The target is thiopurine S-methyltransferase from Azotobacter vinelandii.

Target sequence: MHEDFWQARWARDEIGFHQAQVNPYLSRHWPTLGLAPGSRVLVPLCGKSLDLAWLAGQGFAVLGVELAEKAVRDFFDEQRLIPQVDSQGVFRVYRVGSLEIRCGDFFALSAADVADCRGLYDRAALIALPTEMRERYAAHLSAILPSGCRGLLVCLDYDQTRMGGPPFAVDDHEVRRLLGTDWQVRLLEAPDVLRENWKFLQRGLDRLEERVYRLERR

Starting binder sequence: MKLTPEQRRSIEQYIEMLEEVLKKYEPGSERGNDIRNLIEMYERILEEGDADENELQANRKLTWFLYLYR

Predicted starting complex, target first:
Amino acid sequence: MHEDFWQARWARDEIGFHQAQVNPYLSRHWPTLGLAPGSRVLVPLCGKSLDLAWLAGQGFAVLGVELAEKAVRDFFDEQRLIPQVDSQGVFRVYRVGSLEIRCGDFFALSAADVADCRGLYDRAALIALPTEMRERYAAHLSAILPSGCRGLLVCLDYDQTRMGGPPFAVDDHEVRRLLGTDWQVRLLEAPDVLRENWKFLQRGLDRLEERVYRLERR
Amino acid sequence: MKLTPEQRRSIEQYIEMLEEVLKKYEPGSERGNDIRNLIEMYERILEEGDADENELQANRKLTWFLYLYR
């Protein structure tokens, strides 16, 4: 039995992010997906999210995909890590332990690349995109991820006439329109978090729901 | 959260990137509107000197999508 590099860093409390924390919906709901230890997990448009390190620390093989090399470099710099850097097709690939971030065009990711992915974590990716780009993004995820892949999706819902995004409002109807054909979609929770988000309160919103979905690829 | 000097520089660079992309689109086009809206959000963030972390992440992701697929 071998302790994973990321599991050890979490156990020693060595994960250092300035003012960042693991998304509470991730830590709360991810275990309920029932994914086997060591399962590969796709994290699209991952940025420099601490959630990557959390997933790796839970024993998952994390595959992040990010367009901006600066965001990838910032992730490793803020973790005080020097990744192994290689090339794989059109991607520049950054690795430490079971965590891999591919820097490049998300739409170049093929079904062969993710054939062994059993997990999906979409937070701050779908909702970063306006409608047409969101449709293309969701269609690509559905096209490449295998049947039985389970995921967690975090969206926002609010009055889009009051605030133009990003992040955009993606309500239950829109989630079903984008994903319902190819995925089983189940709402896990939808708390109103406006009072915890003073910047959005300043924008004149009366409601701000964080909608958390369990997904399963048909 | 208060913007760091590095975050301010990044936002200023993103505005420049978006203004360059915007030149390729007709006034009133859907993509042009998306770009102008994002520039306005960045300008507001710079004026306020403070931003929500989720907002910054979403803004950055859209900026790179617009730039890459221009």
């Amino acid at each position: 039995m071998h302790e994973d590099f990321w599991q050890a860093r979490w156990a020693r409390d060595e994960i250092g992010f300035h003012q960042a924390q693991v998304n509470p919906y991730l830590s709360r709901h991810w275990p309920t997906l029932g994914l086997a230890p060591g399962s590969r997990v796709l994290v699209p448009l991952c940025g420099k999210s601490l959630d990557l390190a959390w997933l790796a620390g839970q024993g998952f093989a994390v595959l992040g995909v990010e367009l901006a090399e600066k965001a990838v470099r910032d992730f490793f710099d803020e973790q005080r890590l020097i990744p192994q850097v290689d090339s794989q097709g059109v991607f520049r690939v950054y690795r430490v332990g079971s965590l891999e971030i591919r820097c490049g065009d998300f739409f170049a990711l093929s079904a062969a690349d993710v054939a062994d992915c059993r997990g999906l974590y979409d937070r701050a990716a779908l909702i970063a995109l306006p409608t047409e780009m969101r449709e293309r993004y969701a269609a690509h995820l559905s096209a490449i991820l295998p049947s039985g892949c389970r995921g967690l999706l975090v969206c926002l819902d609010y009055d889009q006439t009051r605030m133009g995004g990003p992040p955009f409002a993606v309500d239950d109807h829109e989630v079903r329109r984008l994903l319902g054909t190819d995925w089983q979609v189940r709402l896990l929770e939808a708390p109103d978090v406006l009072r915890e988000n003073w910047k959005f309160l300043q924008r004149g919103l009366d409601r701000l729901e964080e909608r958390v979905y369990r997904l399963e690829r048909r | 959260m208060k913007l760091t000097p590095e975050q301010r520089r990044s936002i200023e660079q993103y505005i420049e990137m978006l203004e360059e992309v915007l030149k390729k689109y007709e006034p009133g086009s859907e993509r042009g509107n998306d770009i102008r809206n994002l520039i306005e959000m960045y300008e507001r963030i710079l004026e306020e000197g403070d931003a929500d972390e989720n907002e910054l992440q979403a803004n950055r992701k859209l900026t790179w999508f617009l730039y890459l697929y221009r």

Every structure here is predicted, and every outcome is computed from those models rather than measured.

The first mutant makes two edits in the binder's third helix, N54D and N59Q, and it ranks higher than the start. Asn54 hydrogen bonds to the target's Arg123, while Asp54 only grazes it, though its negative charge should suit that neighbor. The longer Gln59 rests against target Pro166, which Asn59 hardly reaches. Either edit could be responsible, and both enter the parent sequence, the running best on which each new mutant is built.

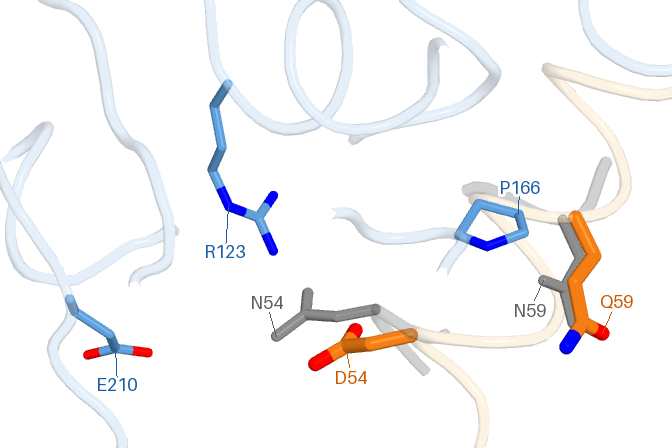
N54D and N59Q beside target Arg123, Pro166 and Glu210, with old side chains in gray, new ones in orange and target residues in blue. Only one of the repeated predictions is pictured each time, with dashes for its possible hydrogen bonds; the description keeps to bonds found in a majority of the models.

K61Y, also in the third helix, is predicted to destabilize the complex. The binder's Lys61 hydrogen bonds to the backbone of target Leu45 and Ala124. Tyrosine trades those bonds for nonpolar contact with target Leu45, Leu67, Ala125 and Leu129. Elsewhere, the salt bridges from binder Glu55 to target Arg203 and from binder Arg60 to target Glu66 disappear. Fitting the ring may disturb the rest of the helix, and the parent sequence keeps its lysine.

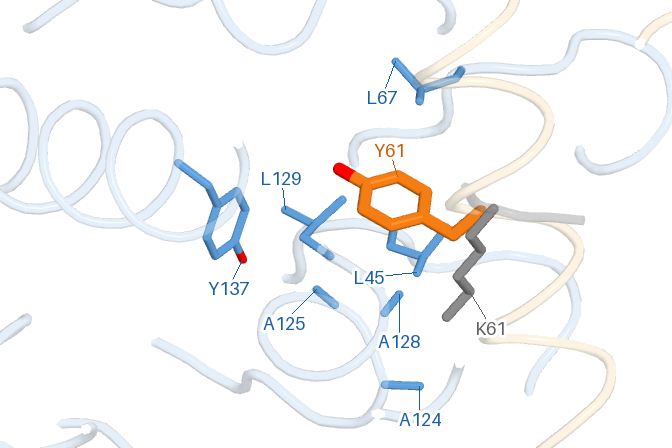
K61Y among target Leu45, Leu67, Ala124, Ala125, Ala128 and Leu129.

Combining D34Q and M41W in the second helix with Y69W in the third gives a poorer predicted binder. In the parent sequence, Asp34 lies against target Pro130 and Met41 against target Gly165, while Tyr69 hydrogen bonds to target Asp105 and the backbone of Phe106. The mutant cannot be placed reliably on the target, so its contacts are unknown. Two tryptophans may be too bulky, but no single edit can be blamed, and all three are dropped.

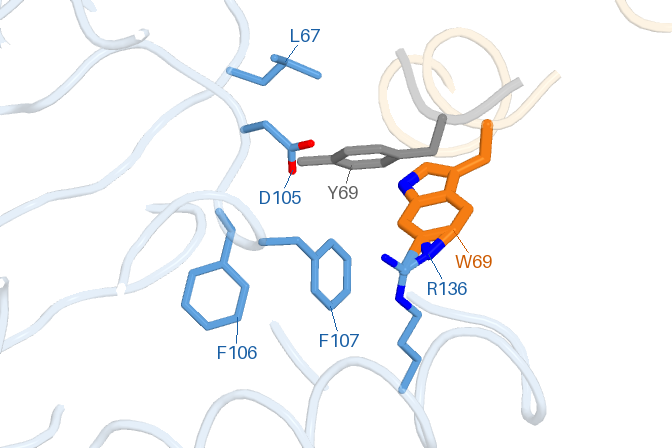
The Y69W edit with target Leu67, Asp105, Phe106, Phe107 and Arg136.

Pairing D34Q with K61Y leaves the ranking about where it is. The binder's Gln34 meets target Pro130 just as aspartate does. This time Tyr61 hydrogen bonds to the backbone of target Leu45, Cys46 and Gly47, although binder Phe65 loses touch with target Leu45 and Leu67. Those backbone bonds may be why the pair fares better than K61Y alone, or removing the charge at position 34 may offset the tyrosine's cost. Neither edit is kept.

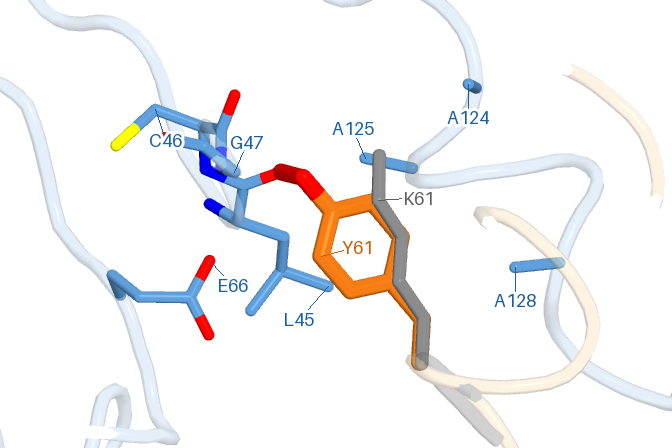
K61Y next to target Leu45, Cys46, Gly47, Ala124, Ala125 and Ala128.

Y69R, near the end of the third helix, is computed to be roughly neutral. The binder gives up the tyrosine's hydrogen bonds and its ring contacts with target Leu67 and Phe107, and the arginine puts a positive charge near target Arg136. Binder Leu68 does gain contact with target Asp105, but on the whole these changes look costly and do not explain the even result. Tyr69 stays.

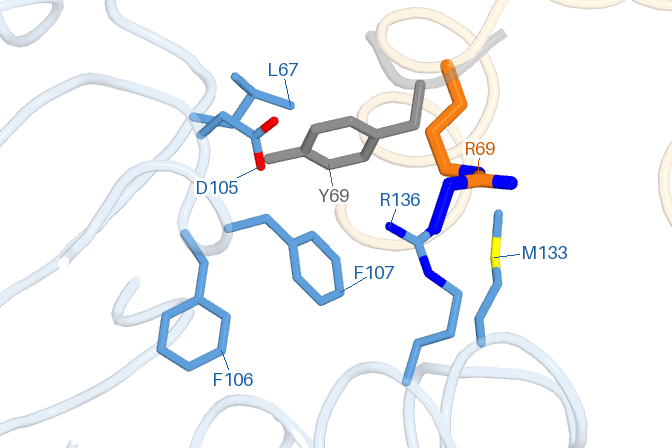
Y69R near target Leu67, Asp105, Phe106, Phe107 and Arg136.

The mutant carrying R31A, in the second helix, ranks lower than the parent sequence. The binder's Arg31 leans on target Met133, a contact that alanine is probably too short to make. The prediction offers no trustworthy arrangement for this complex, so lost packing is only a possible explanation. The edit is discarded.

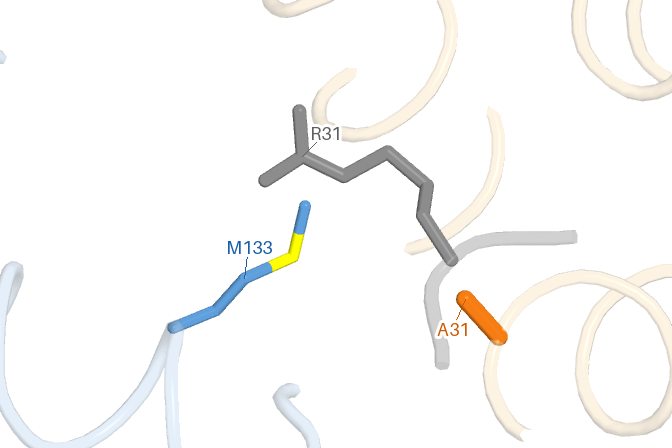
R31A shown with target Met133.

Together, R31Y in the second helix and W64L and F65Y in the third are predicted to stabilize the complex by a large margin. Where Arg31 simply rests on target Met133, Tyr31 hydrogen bonds to that residue's backbone and lies against target Pro130 and Glu132. The smaller Leu64 keeps the tryptophan's contact with target Ala68 but lets go of Leu67. Binder Tyr65 stays in the hydrophobic patch formed by target Leu45, Leu67, Phe107 and Met133, and adds a hydrogen bond to the backbone of target Phe106.

Tyrosine can be a good replacement for phenylalanine when a backbone partner is within reach, because it adds a polar anchor while keeping the ring. Still, the credit here belongs to the three edits as a group, and all of them join the parent sequence.

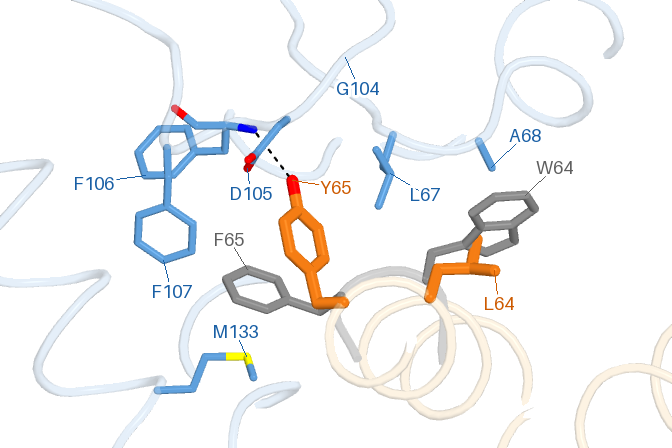
F65Y and W64L with target Leu67, Ala68, Phe106, Phe107 and Met133.

K61I makes a better predicted binder. Isoleucine cannot form the lysine's hydrogen bonds to the target backbone, but it keeps the nonpolar contacts with target Leu45 and Ala128, and binder Gln57 now bonds to the Leu45 backbone instead. A plausible reading is that this site suits a compact hydrophobic side chain, which avoids both the cost of burying a charge and the bulk of tyrosine. Ile61 is carried forward.

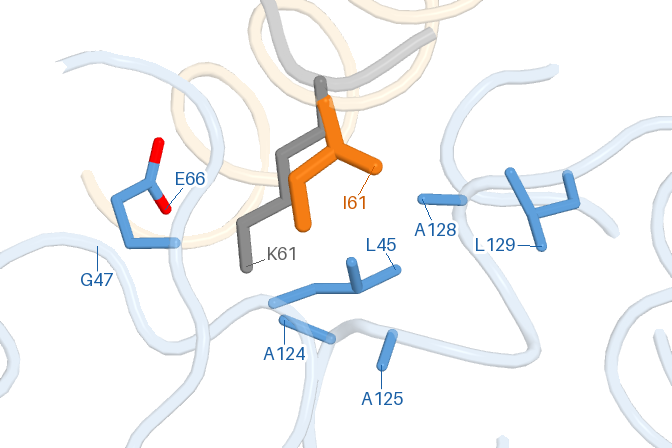
K61I amid target Leu45, Gly47, Ala124, Ala125, Ala128 and Leu129.

Reversing a charge in the second helix with R44E has little effect on the ranking. The binder's Arg44 sits near the similarly charged target Arg203, and Glu44 turns that pairing into a salt bridge. Meanwhile, target Lys199 swaps a salt bridge with binder Asp50 for one with binder Glu55. Charge pairs often yield little when water competes for them, which may be the case here. The parent sequence retains Arg44.

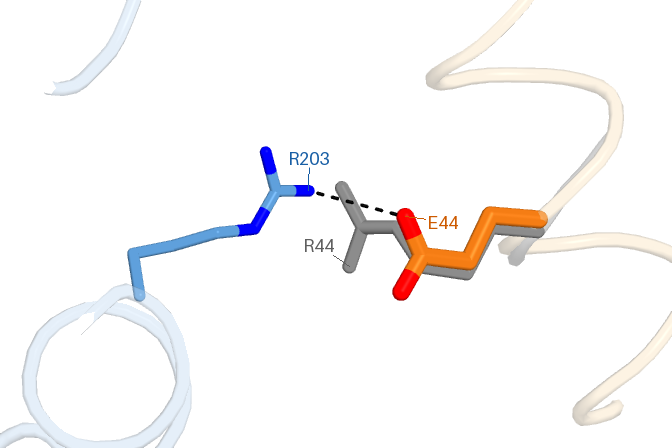
R44E opposite target Arg203.

D34I, in the same helix, is computed to be slightly favorable. In the current parent sequence Asp34 touches target Phe168, whereas Ile34 settles against target Pro130. Both of those neighbors are nonpolar, so a hydrocarbon side chain probably suits the spot a little better than a carboxylate does. The edit is adopted.

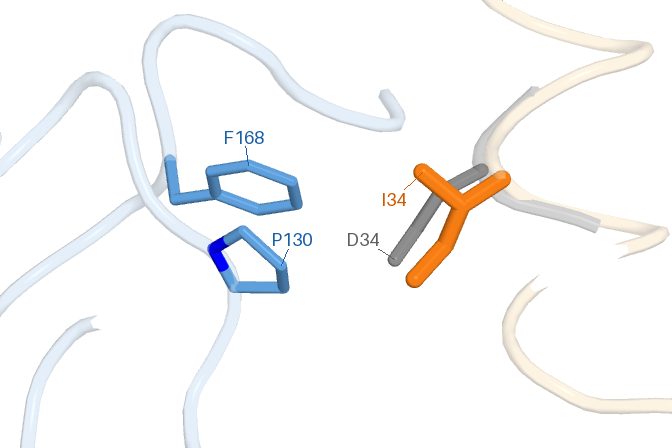
D34I with target Pro130 and Phe168.

Y65W, in the third helix, is computed to be unfavorable. Tryptophan keeps contact with target Leu45 and Phe107 and reaches Leu129, Met133 and Tyr137, but loses the tyrosine's hydrogen bond to the target's Phe106 backbone. Farther away, binder Glu48 loses its salt bridge to target Lys199, and binder Asp50 and Gln57 lose hydrogen bonds. The larger ring may shift the binder enough to cost more than the added packing returns. Tyr65 remains.

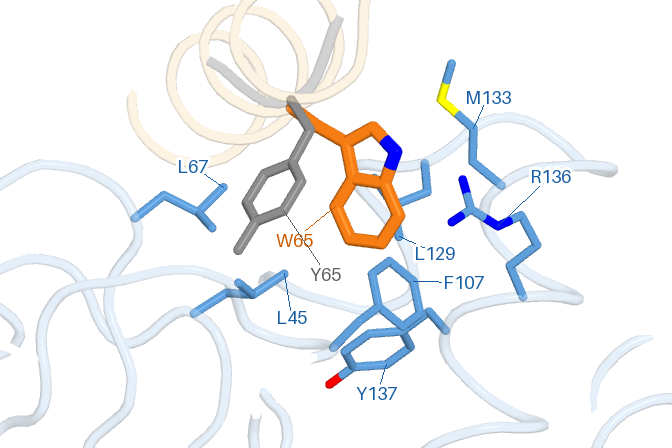
Y65W among target Leu45, Leu67, Phe107, Leu129, Met133 and Tyr137.

With Q59M, the mutant ranks about level with the parent sequence. Glutamine and methionine are similar in length, and both reach from the third helix to target Pro166. This suggests that the contact depends little on whether the side chain ends in a polar group. Gln59 is left in place.

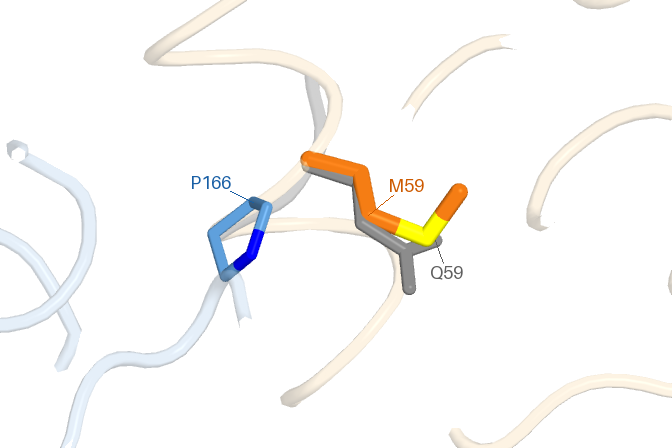
Q59M alongside target Pro166.

One residue earlier, A58V neither stabilizes nor destabilizes the predicted complex appreciably. The binder's Ala58 fits against target Ala128 and Pro167, and valine extends that contact to Ala124 and Pro166. However, binder Met41 parts from target Gly165, and the salt bridge between binder Glu48 and target Lys199 breaks. Gains and losses appear to cancel, and the edit is not taken up.

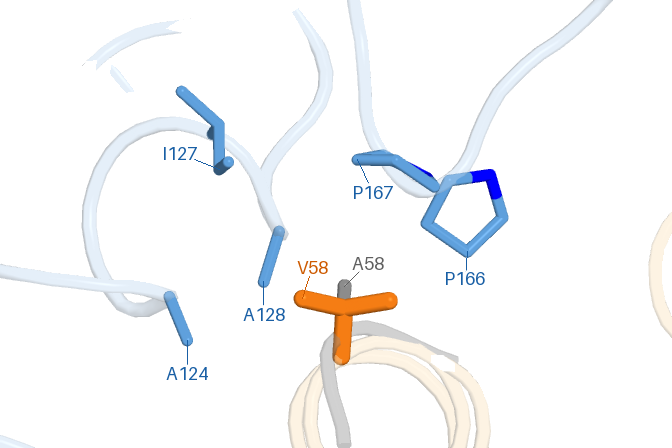
A58V near target Ala124, Ile127, Ala128, Pro166 and Pro167.

A mutant with Y31D in the second helix, A51G in the following loop and Q57E in the third helix is about as good a predicted binder as the parent sequence. Asp31 gives up the tyrosine's contacts with target Pro130 and Met133 and sits near the negative target Glu132. Glu57 loses the glutamine's bond to the target's Leu45 backbone and approaches another acid, target Glu66. Ala51 only brushes target Lys199, and Gly51 has no consistent partner. The contacts do not explain why this combination is tolerated, but the result cautions against treating Tyr31 as essential. None of these edits is kept.

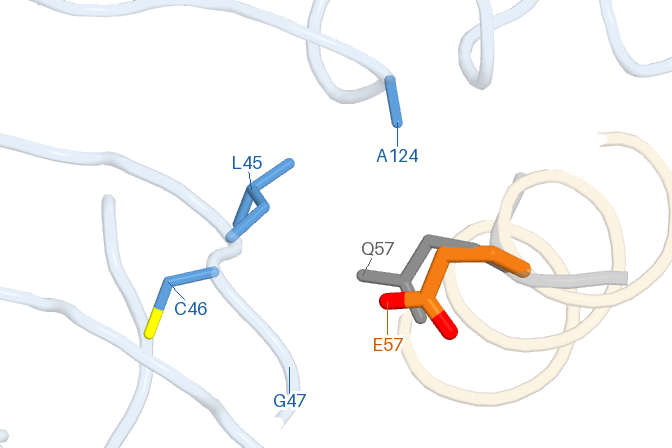
Q57E beside target Leu45, Cys46, Gly47 and Ala124.

E55I, Q59I and L64F, all in the third helix, are together computed to make little difference. Ile55 still meets target Phe200 but lacks the glutamate's salt bridge to target Arg203 and its contact with Pro167. Ile59 takes over the glutamine's place against target Pro166, and Phe64 sits on target Leu67 and Ala68, which Leu64 only skims. Added nonpolar contact may balance the lost polar bonds, and the parent sequence is unchanged.

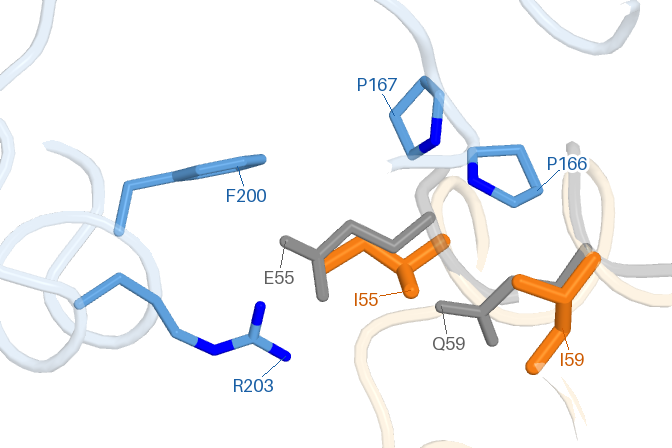
E55I and Q59I with target Pro166, Pro167, Phe200 and Arg203.

The best design overall carries R31Y, D34I, N54D, N59Q, K61I, W64L and F65Y. It ranks far higher than the start, and its interface is predicted with confidence.

Final binder sequence: MKLTPEQRRSIEQYIEMLEEVLKKYEPGSEYGNIIRNLIEMYERILEEGDADEDELQAQRILTLYLYLYR

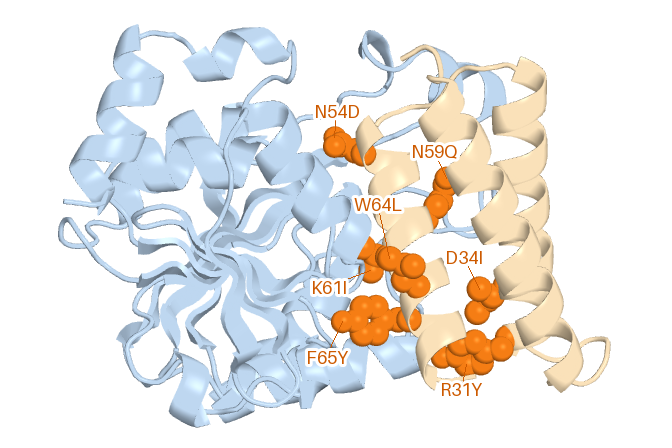
The whole final complex, with the target in pale blue, the binder in pale orange and side chains that differ from the start as orange spheres.

The predictions favor a binder whose third helix lays well-sized nonpolar side chains against this target. Position 61 does best with a compact hydrophobic residue, isoleucine, beside target Leu45 and Ala128. Binder Leu62, never varied, covers target Pro130, Met133, Pro166 and Phe168. At position 65, the best models have a tyrosine that fits among target Leu45, Leu67 and Phe107 while bonding to the Phe106 backbone. The binder's second helix adds support around target Pro130 and Met133, with a slight preference for isoleucine over aspartate at position 34 and with Tyr31 alongside, although that tyrosine's own contribution is unproven.

Around this core, the final model pairs binder Glu6, Glu48, Asp54, Glu55 and Arg60 with target Lys70, Lys199, Arg123, Arg203 and Glu66, respectively. Another salt bridge at binder position 44, or more hydrophobic side chains at 58 and 59, bring no clear predicted gain. The predictions favor avoiding alanine at 31, tryptophan at 65, tyrosine at 61 as a lone edit, and the combination of Gln34 with tryptophans at 41 and 69.